The target is a C-type lectin domain-containing protein from Salmonidae.

Target sequence: MTMLTSLLLLSAAFALGDANSLLEEDLCPSGWTKYGSRCLMFVKTTRSWPEAERYCVSLGDQLVSVPNVVEYLGANLASVHSSEEDQFLQALVLVKTVGFPPTWIGGFYSVKDRRWFWSDGSDFDHQNWAEGRPDAGARESCVHINFGGQQLWNNALCERSLPSVCSLRLLPLRQSIH

Starting minibinder: DDDDDDDERRRRLIKENKRFLRILLKLAKEDLFDDDDDDDNILILGRILILARQYIMRRLRRIRREDDDDDDDN

A model of the two together, with the target as the first chain:
């Protein structure tokens, strides 16, 4: 049962994915994984949230200076805007780590504005908090995935050292002529 | 009716689980079988699939717990 089932799933995986994945790999730099108009990278080295954000930005700055078929628009810790994006991040981390480690994403709480933001400036229009989260006392809190047995979002001290996901934004060079 | 609602939730859960597995298998193919292969890639894929099943089952238990709380509240 188990080995035969695994072989069947492996065969289905290779049959379902071949043609489209080859075309999509040309758009992202080596080590990054394409998702829509973004490239994502799991960063295994653990850092505090601010250091992880700075690292993502530095990677984007290095890539912006390189001529390419697509224009890279900079990088930040990943923002999440739908349950499909949540699932993509979960799958990416699972493949890269063979596990569900707590992992930084780009959400943070602003005490001044009393609301959550993404570090990339996009709207905070999707939430996937674990039960009981975010805490009432999370003024300096930063967002990570894979919390607890639910493997959902948590707000944590931004000084914690965790791996992270960077997101690089793309602008395809082919634009509407009009 | 309760039967129609349960069928819709079941269909949505199946759709979400299929989407997660589709994404996972695409990423595993690109990550595990793009490098210099060794015999361990099949074992690593097997471990990933076991963990994926556990992730799916944990999400099923969350939804089931929400149903139980609603039904048990008097």
């Amino acid at each position: 049962m188990t080995m035969l089932t695994s072989l069947l799933l492996l065969s289905a995986a290779f049959a379902l994915g071949d043609a489209n994945s080859l075309l999509e790999e040309d758009l992202c730099p080596s080590g990054w994984t394409k998702y829509g108009s973004r490239c994502l990278m799991f960063v295994k080295t653990t850092r505090s949230w601010p250091e992880a954000e700075r690292y993502c930005v530095s990677l984007g700055d290095q890539l912006v200076s390189v001529p390419n078929v697509v224009e890279y628009l900079g990088a930040n810790l990943a923002s999440v805007h739908s349950s499909e994006e949540d699932q993509f991040l979960q799958a990416l981390v699972l493949v890269k780590t063979v596990g569900f480690p707590p992992t930084w994403i780009g959400g943070f709480y602003s005490v001044k504005d009393r609301r959550w933001f993404w570090s990339d400036g996009s709207d905070f229009d999707h939430q996937n908090w674990a039960e009981g989260r975010p805490d009432a006392g999370a003024r300096e809190s930063c967002v990570h995935i894979n919390f607890g047995g639910q493997q959902l979002w948590n707000n944590a001290l931004c000084e914690r050292s965790l791996p992270s996901v960077c997101s690089l934004r793309l602008l395809p060079l082919r634009q509407s002529i009009h | 009716d309760d039967d129609d609602d349960d069928d819709e939730r079941r269909r949505r859960l199946i759709k979400e689980n299929k989407r997660f597995l589709r994404i996972l298998l695409k990423l595993a193919k690109e990550d595990l079988f793009d490098d210099d292969d060794d015999d361990d890639n099949i074992l690593i894929l097997g471990r990933i699939l076991i963990l994926a099943r556990q992730y799916i089952m944990r999400r099923l238990r969350r939804i089931r717990r929400e149903d139980d709380d609603d039904d048990d509240d008097n």

All structures and binding changes described here are computed predictions, not measurements.

## Mutant 1: K29D+E30F

Assessed for binding, the K29D+E30F mutant is predicted to hold the target less strongly than the starting design, our current lead. In binder helix 1, K29 rests against target F14 and forms a salt bridge with target D18. Aspartate keeps neither contact and may repel D18. E30F removes a negative charge near target E25, but the phenylalanine finds no stable partner. A new contact between binder L25 and target L10 apparently cannot compensate.

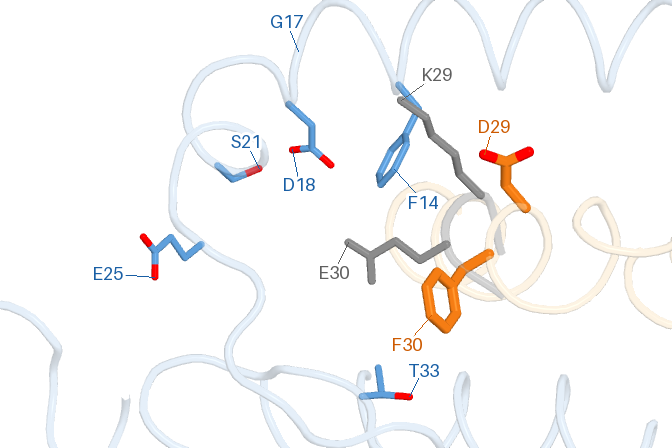
K29D+E30F near target F14, D18 and E25, with old side chains in gray, new ones in orange and target residues in blue. These views use one predicted model apiece and draw its polar contacts as dashes; a bond that most other predictions lack is treated as absent in the text.

## Mutant 2: A28R+K29E

A28R+K29E gives a far looser predicted binder than the current lead. The mutant cannot be placed reliably on the target, so only the old contacts offer clues. Binder A28 grazes target V95, where a long, charged arginine may fit poorly, and K29E reverses the charge that pairs with target D18.

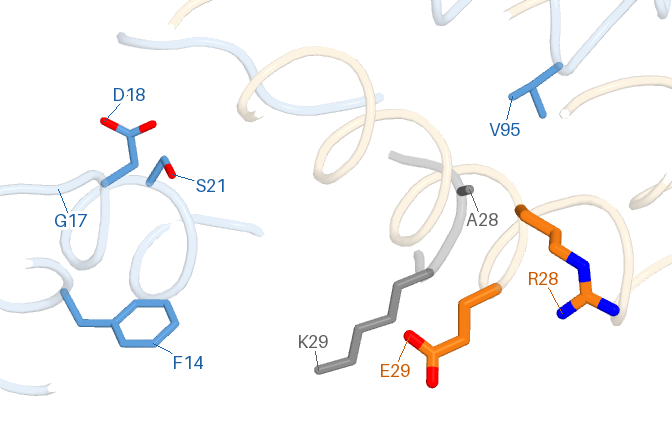
A28R+K29E with target F14, D18 and V95.

## Mutant 3: L45M+R47I

As for L45M+R47I, predicted binding is about the same as the current lead's. In binder helix 2, position 45 makes no lasting contact with either side chain. Isoleucine at 47 lies against target V98 as arginine does, suggesting that nonpolar carbons suffice for this contact. Binder R58 also picks up target G149, but neither mutation is kept.

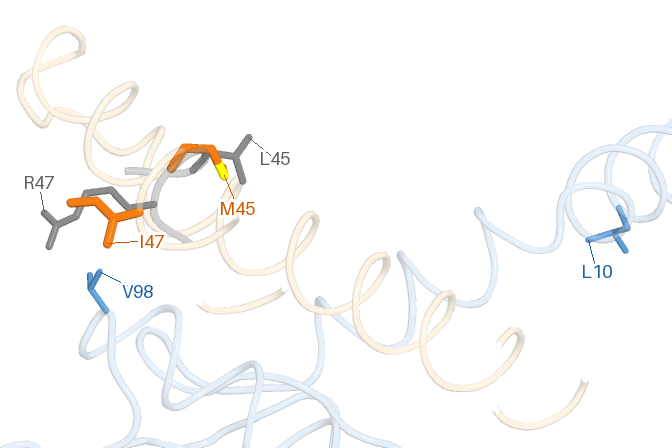
L45M+R47I with target L10 and V98.

## Mutant 4: F20G+Y55H

Carrying F20G+Y55H, the binder is expected to bind far worse than the current lead, and no reliable complex emerges. In the lead, F20 covers Q87, Q90 and A91 on a target helix, while Y55 meets target Q90 and F100. Glycine removes the first ring and may destabilize helix 1, and histidine makes the second smaller and more polar. Either could contribute.

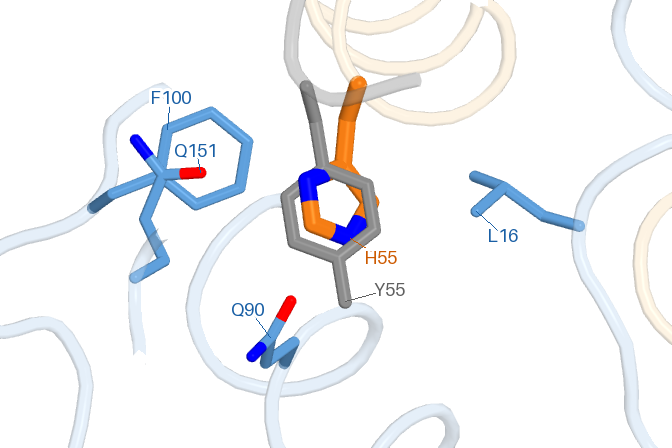
Y55H with target Q90, F100 and Q151.

## Mutant 5: D31G+L45Y

When binding is modelled for D31G+L45Y, it is weaker than the current lead's. Binder D31, in helix 1, touches target V95 and forms a salt bridge with target K96, and glycine loses both interactions. Position 45 still has no stable partner as tyrosine, so losing the aspartate is the likelier cause.

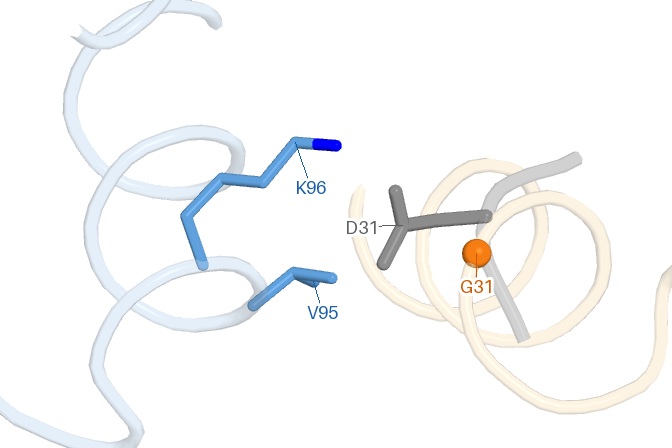
D31G with target V95 and K96.

## Mutant 6: L24V+L51Q

Evaluating L24V+L51Q yields a tighter predicted binder than the current lead. In helix 1, the shorter V24 keeps target A91 and L94 but releases V95. In helix 2, the polar Q51 keeps target L94 but releases V98.

Meanwhile, binder F20 gains target L94 and F100, and binder I48 gains target V95. Replacing the leucines may let these neighbors settle closer, though neither mutation can be credited alone. Both are carried forward in the new lead.

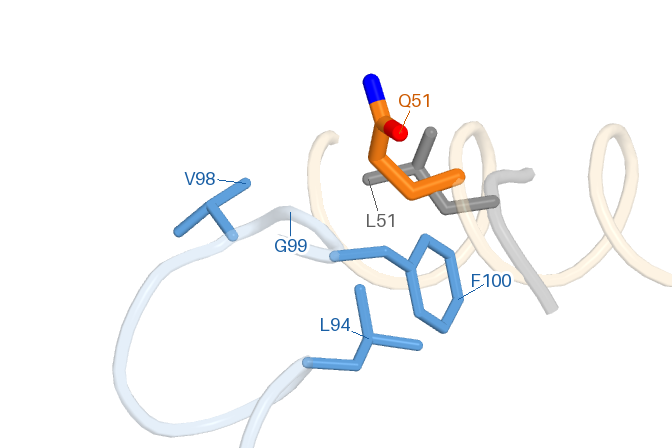
L51Q with target L94, V98 and F100.

## Mutant 7: I23L+E30D

With I23L+E30D, computed binding roughly matches the current lead's. Leucine at binder position 23 keeps target F88 while losing A91, so this helix 1 site seems to tolerate a different hydrophobic shape. Position 30 stays acidic and has no persistent contact before or after. The lead is unchanged.

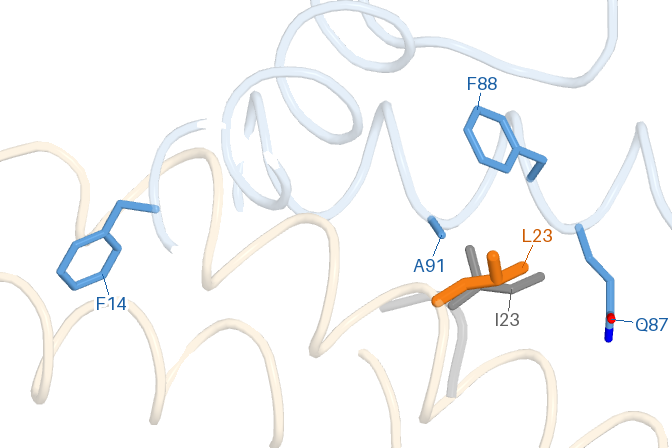
I23L with target F88 and A91.

## Mutant 8: L25K+Q51K

Bearing L25K+Q51K, the binder is predicted to bind much worse than the current lead, and its placement becomes uncertain. In the lead, L25 lies against L10 and F14 near the target's N-terminus, and Q51 against target L94. Both mutations bring a positive charge to hydrophobic surfaces, where shedding its surrounding water would probably be costly.

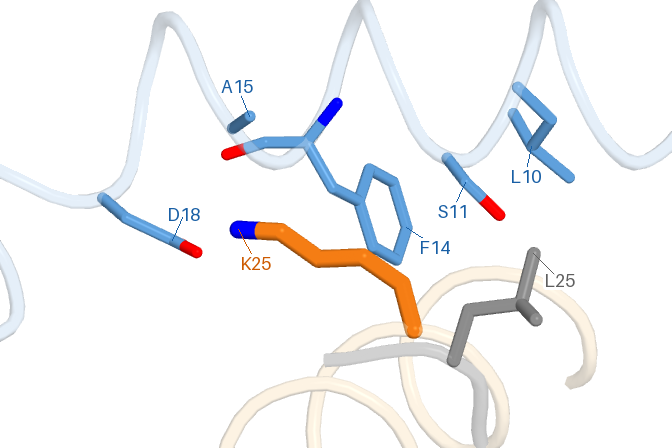
L25K, overlaid on the lead's pose, with target L10 and F14.

## Mutant 9: R47I+R62Q

Assessed against the target, R47I+R62Q is expected to bind far less strongly than the current lead, with no dependable binding arrangement. In the lead, R47 only brushes target V98, while R62, farther along helix 2, leans on target Q150. R47I is tolerated in mutant 3, which casts suspicion on R62Q and its loss of reach and charge. That comparison involves a different lead and partner mutation, however.

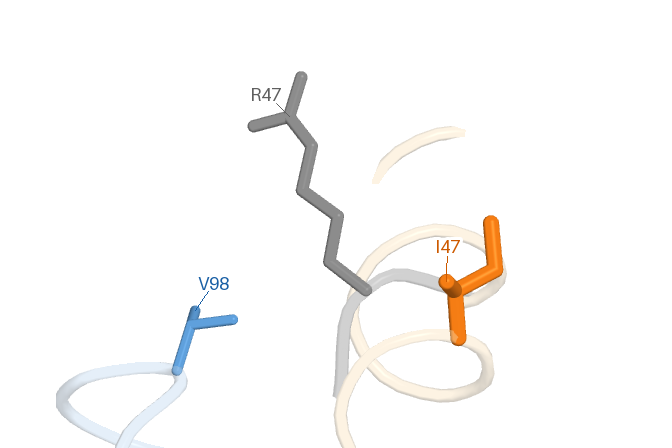
R47I, overlaid on the lead's pose, with target V98.

## Mutant 10: L25H+E30I

L25H+E30I produces a much looser modelled binder than the current lead, and its position on the target is unresolved. Binder E30 has no regular contact to lose, whereas L25H puts a polar ring where leucine meets target L10 and F14. Together with mutant 8, this suggests that position 25 prefers a hydrophobic residue, although it is never mutated alone.

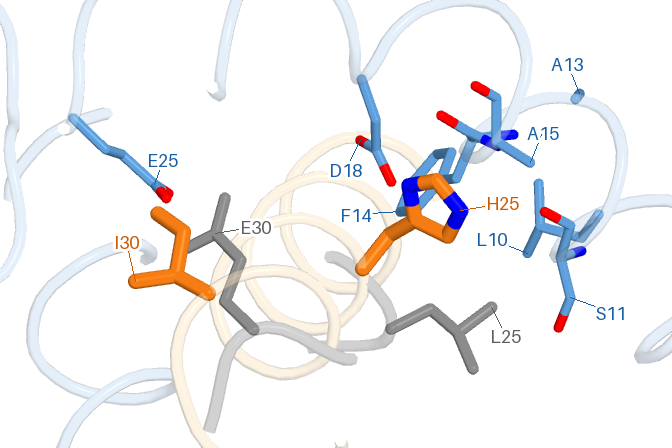
L25H+E30I, overlaid on the lead's pose, with target L10, F14 and E25.

## Mutant 11: E30S+I48S

In the case of E30S+I48S, predicted binding is far looser than the current lead's. Binder I48 nestles against the target's hydrophobic L94, V95 and V98, which the small, polar serine hardly reaches. Binder D31 also loses its packing against target K96, and binder R58 its hydrogen bond to target Q151. Since position 30 remains unengaged, I48S is the more plausible cause.

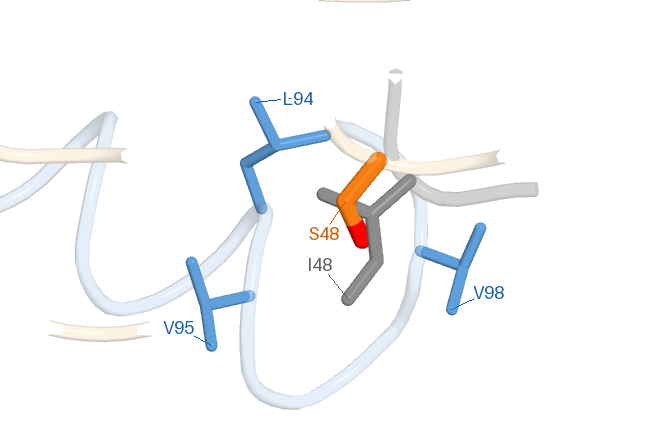
I48S with target L94, V95 and V98.

## Mutant 12: I44V+A52L

Carrying I44V+A52L, the binder is computed to bind worse than the current lead. Before and after, these helix 2 positions only skim the target, 44 at V98 and 52 at L94, so their own contacts do not explain the result. Elsewhere, binder A28 loses target V95 and binder R58 loses a hydrogen bond to the backbone of target G149, perhaps reflecting a shift of the helices.

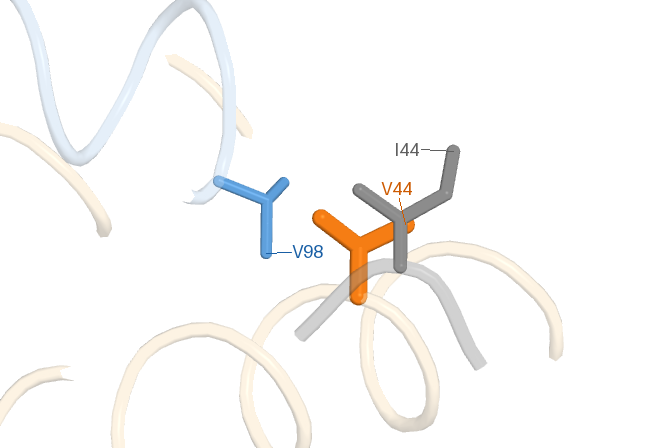
I44V with target V98.

## Mutant 13: F20Y+I23M

When F20Y+I23M is assessed, it is predicted to bind about as strongly as the current lead. Binder Y20 retains target Q87, Q90 and A91 but gives up L94 and F100. Binder M23 keeps target F88 and trades A91 for E84 and Q87, while binder Q51 gains target F100. Gains and losses appear to balance, and the lead stays.

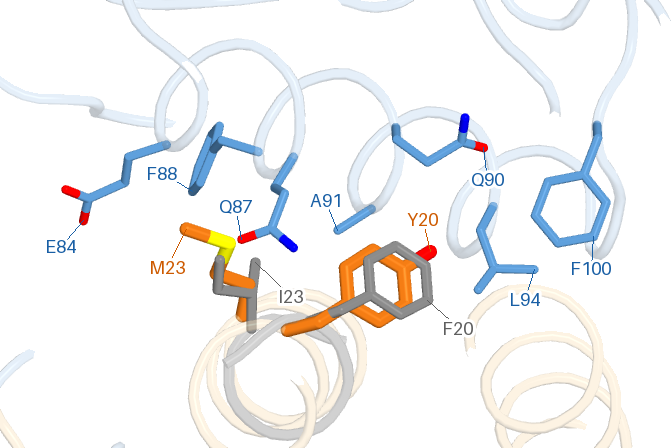
F20Y+I23M with target Q87, F88, Q90 and A91.

## Mutant 14: E8A+Y55L

E8A+Y55L results in a tighter predicted binder than the current lead. Position 8, in helix 1, makes no sustained contact either way. At binder position 55, leucine gives up tyrosine's hydrogen bond and packing with target Q90, keeps F100 and reaches the target loop residues Q150 and Q151.

Binder R59 now hydrogen-bonds to target Q90 and the Q150 backbone, and binder R19 to target S83. These gains seem to outweigh lost packing of binder F20 with target L94, and of binder L27 and A28 with target V95. The smaller leucine may make room for R59, although E8A could also contribute. Both mutations join the lead.

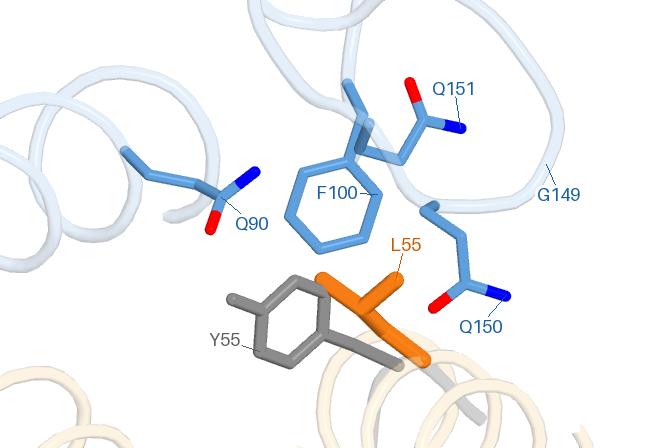
Y55L with target Q90, F100, Q150 and Q151.

## Mutant 15: R47M+R59V

As for R47M+R59V, modelled binding is far looser than the current lead's. Valine cannot reproduce binder R59's hydrogen bonds to target Q90 and the Q150 backbone, and makes only glancing contact with Q150. Methionine at 47 also has less contact with target V98 than arginine does. The lost hydrogen bonds probably matter more, but the effects are not separated.

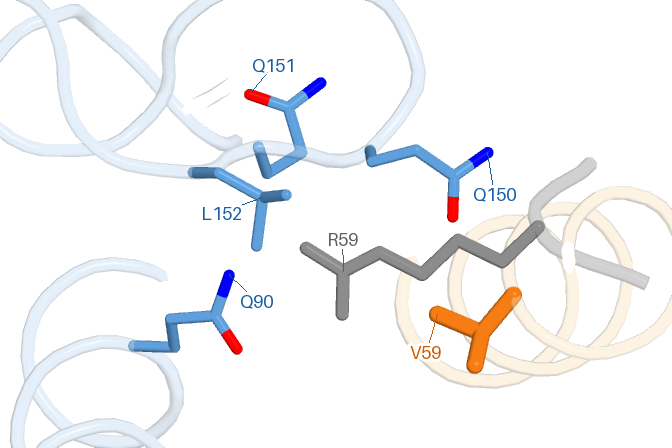
R59V with target Q90 and Q150.

## The final design and what the target wants

The best design is mutant 14, which carries E8A+L24V+L51Q+Y55L. It has a confidently modelled interface and is predicted to bind far better than the starting design.

Final sequence: DDDDDDDARRRRLIKENKRFLRIVLKLAKEDLFDDDDDDDNILILGRILIQARQLIMRRLRRIRREDDDDDDDN

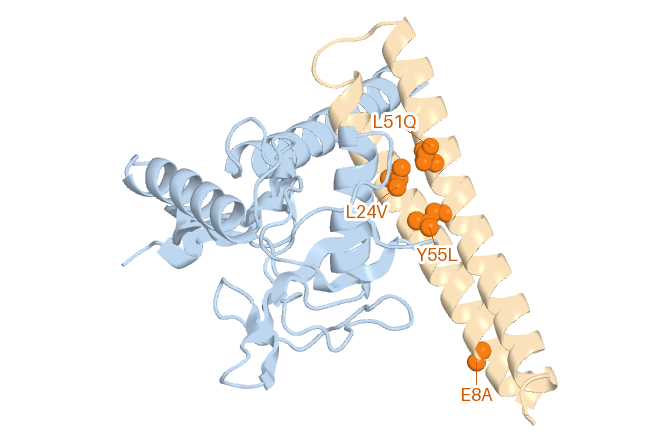
The final complex, with the target in pale blue, the binder in pale orange and the side chains of E8A+L24V+L51Q+Y55L as orange spheres.

The predictions favor a hydrophobic center against target F88, A91, L92, L94, V95, V98 and F100. On the binder, this means an aromatic ring at 20 and aliphatic side chains at 23, 27 and 48, with some freedom of shape at 23. More bulk is not always preferred: valine at 24 paired with glutamine at 51 fares well, as does leucine at 55 alongside E8A.

Around that center, they favor charged side chains with specific partners. Binder D31 pairs with target K96. Binder arginines reach polar target groups: R19 to S83 and Q87, R58 to the G149 backbone, R59 to Q90 and the Q150 backbone, and R62 to E131 through a salt bridge.

Because the mutations come in pairs, rules for single positions remain inferences. With that caution, the predictions argue against glycine at binder positions 20 and 31, polar residues at 25 and 48, an acid at 29, lysine at 51, and giving up the arginines at 59 and 62.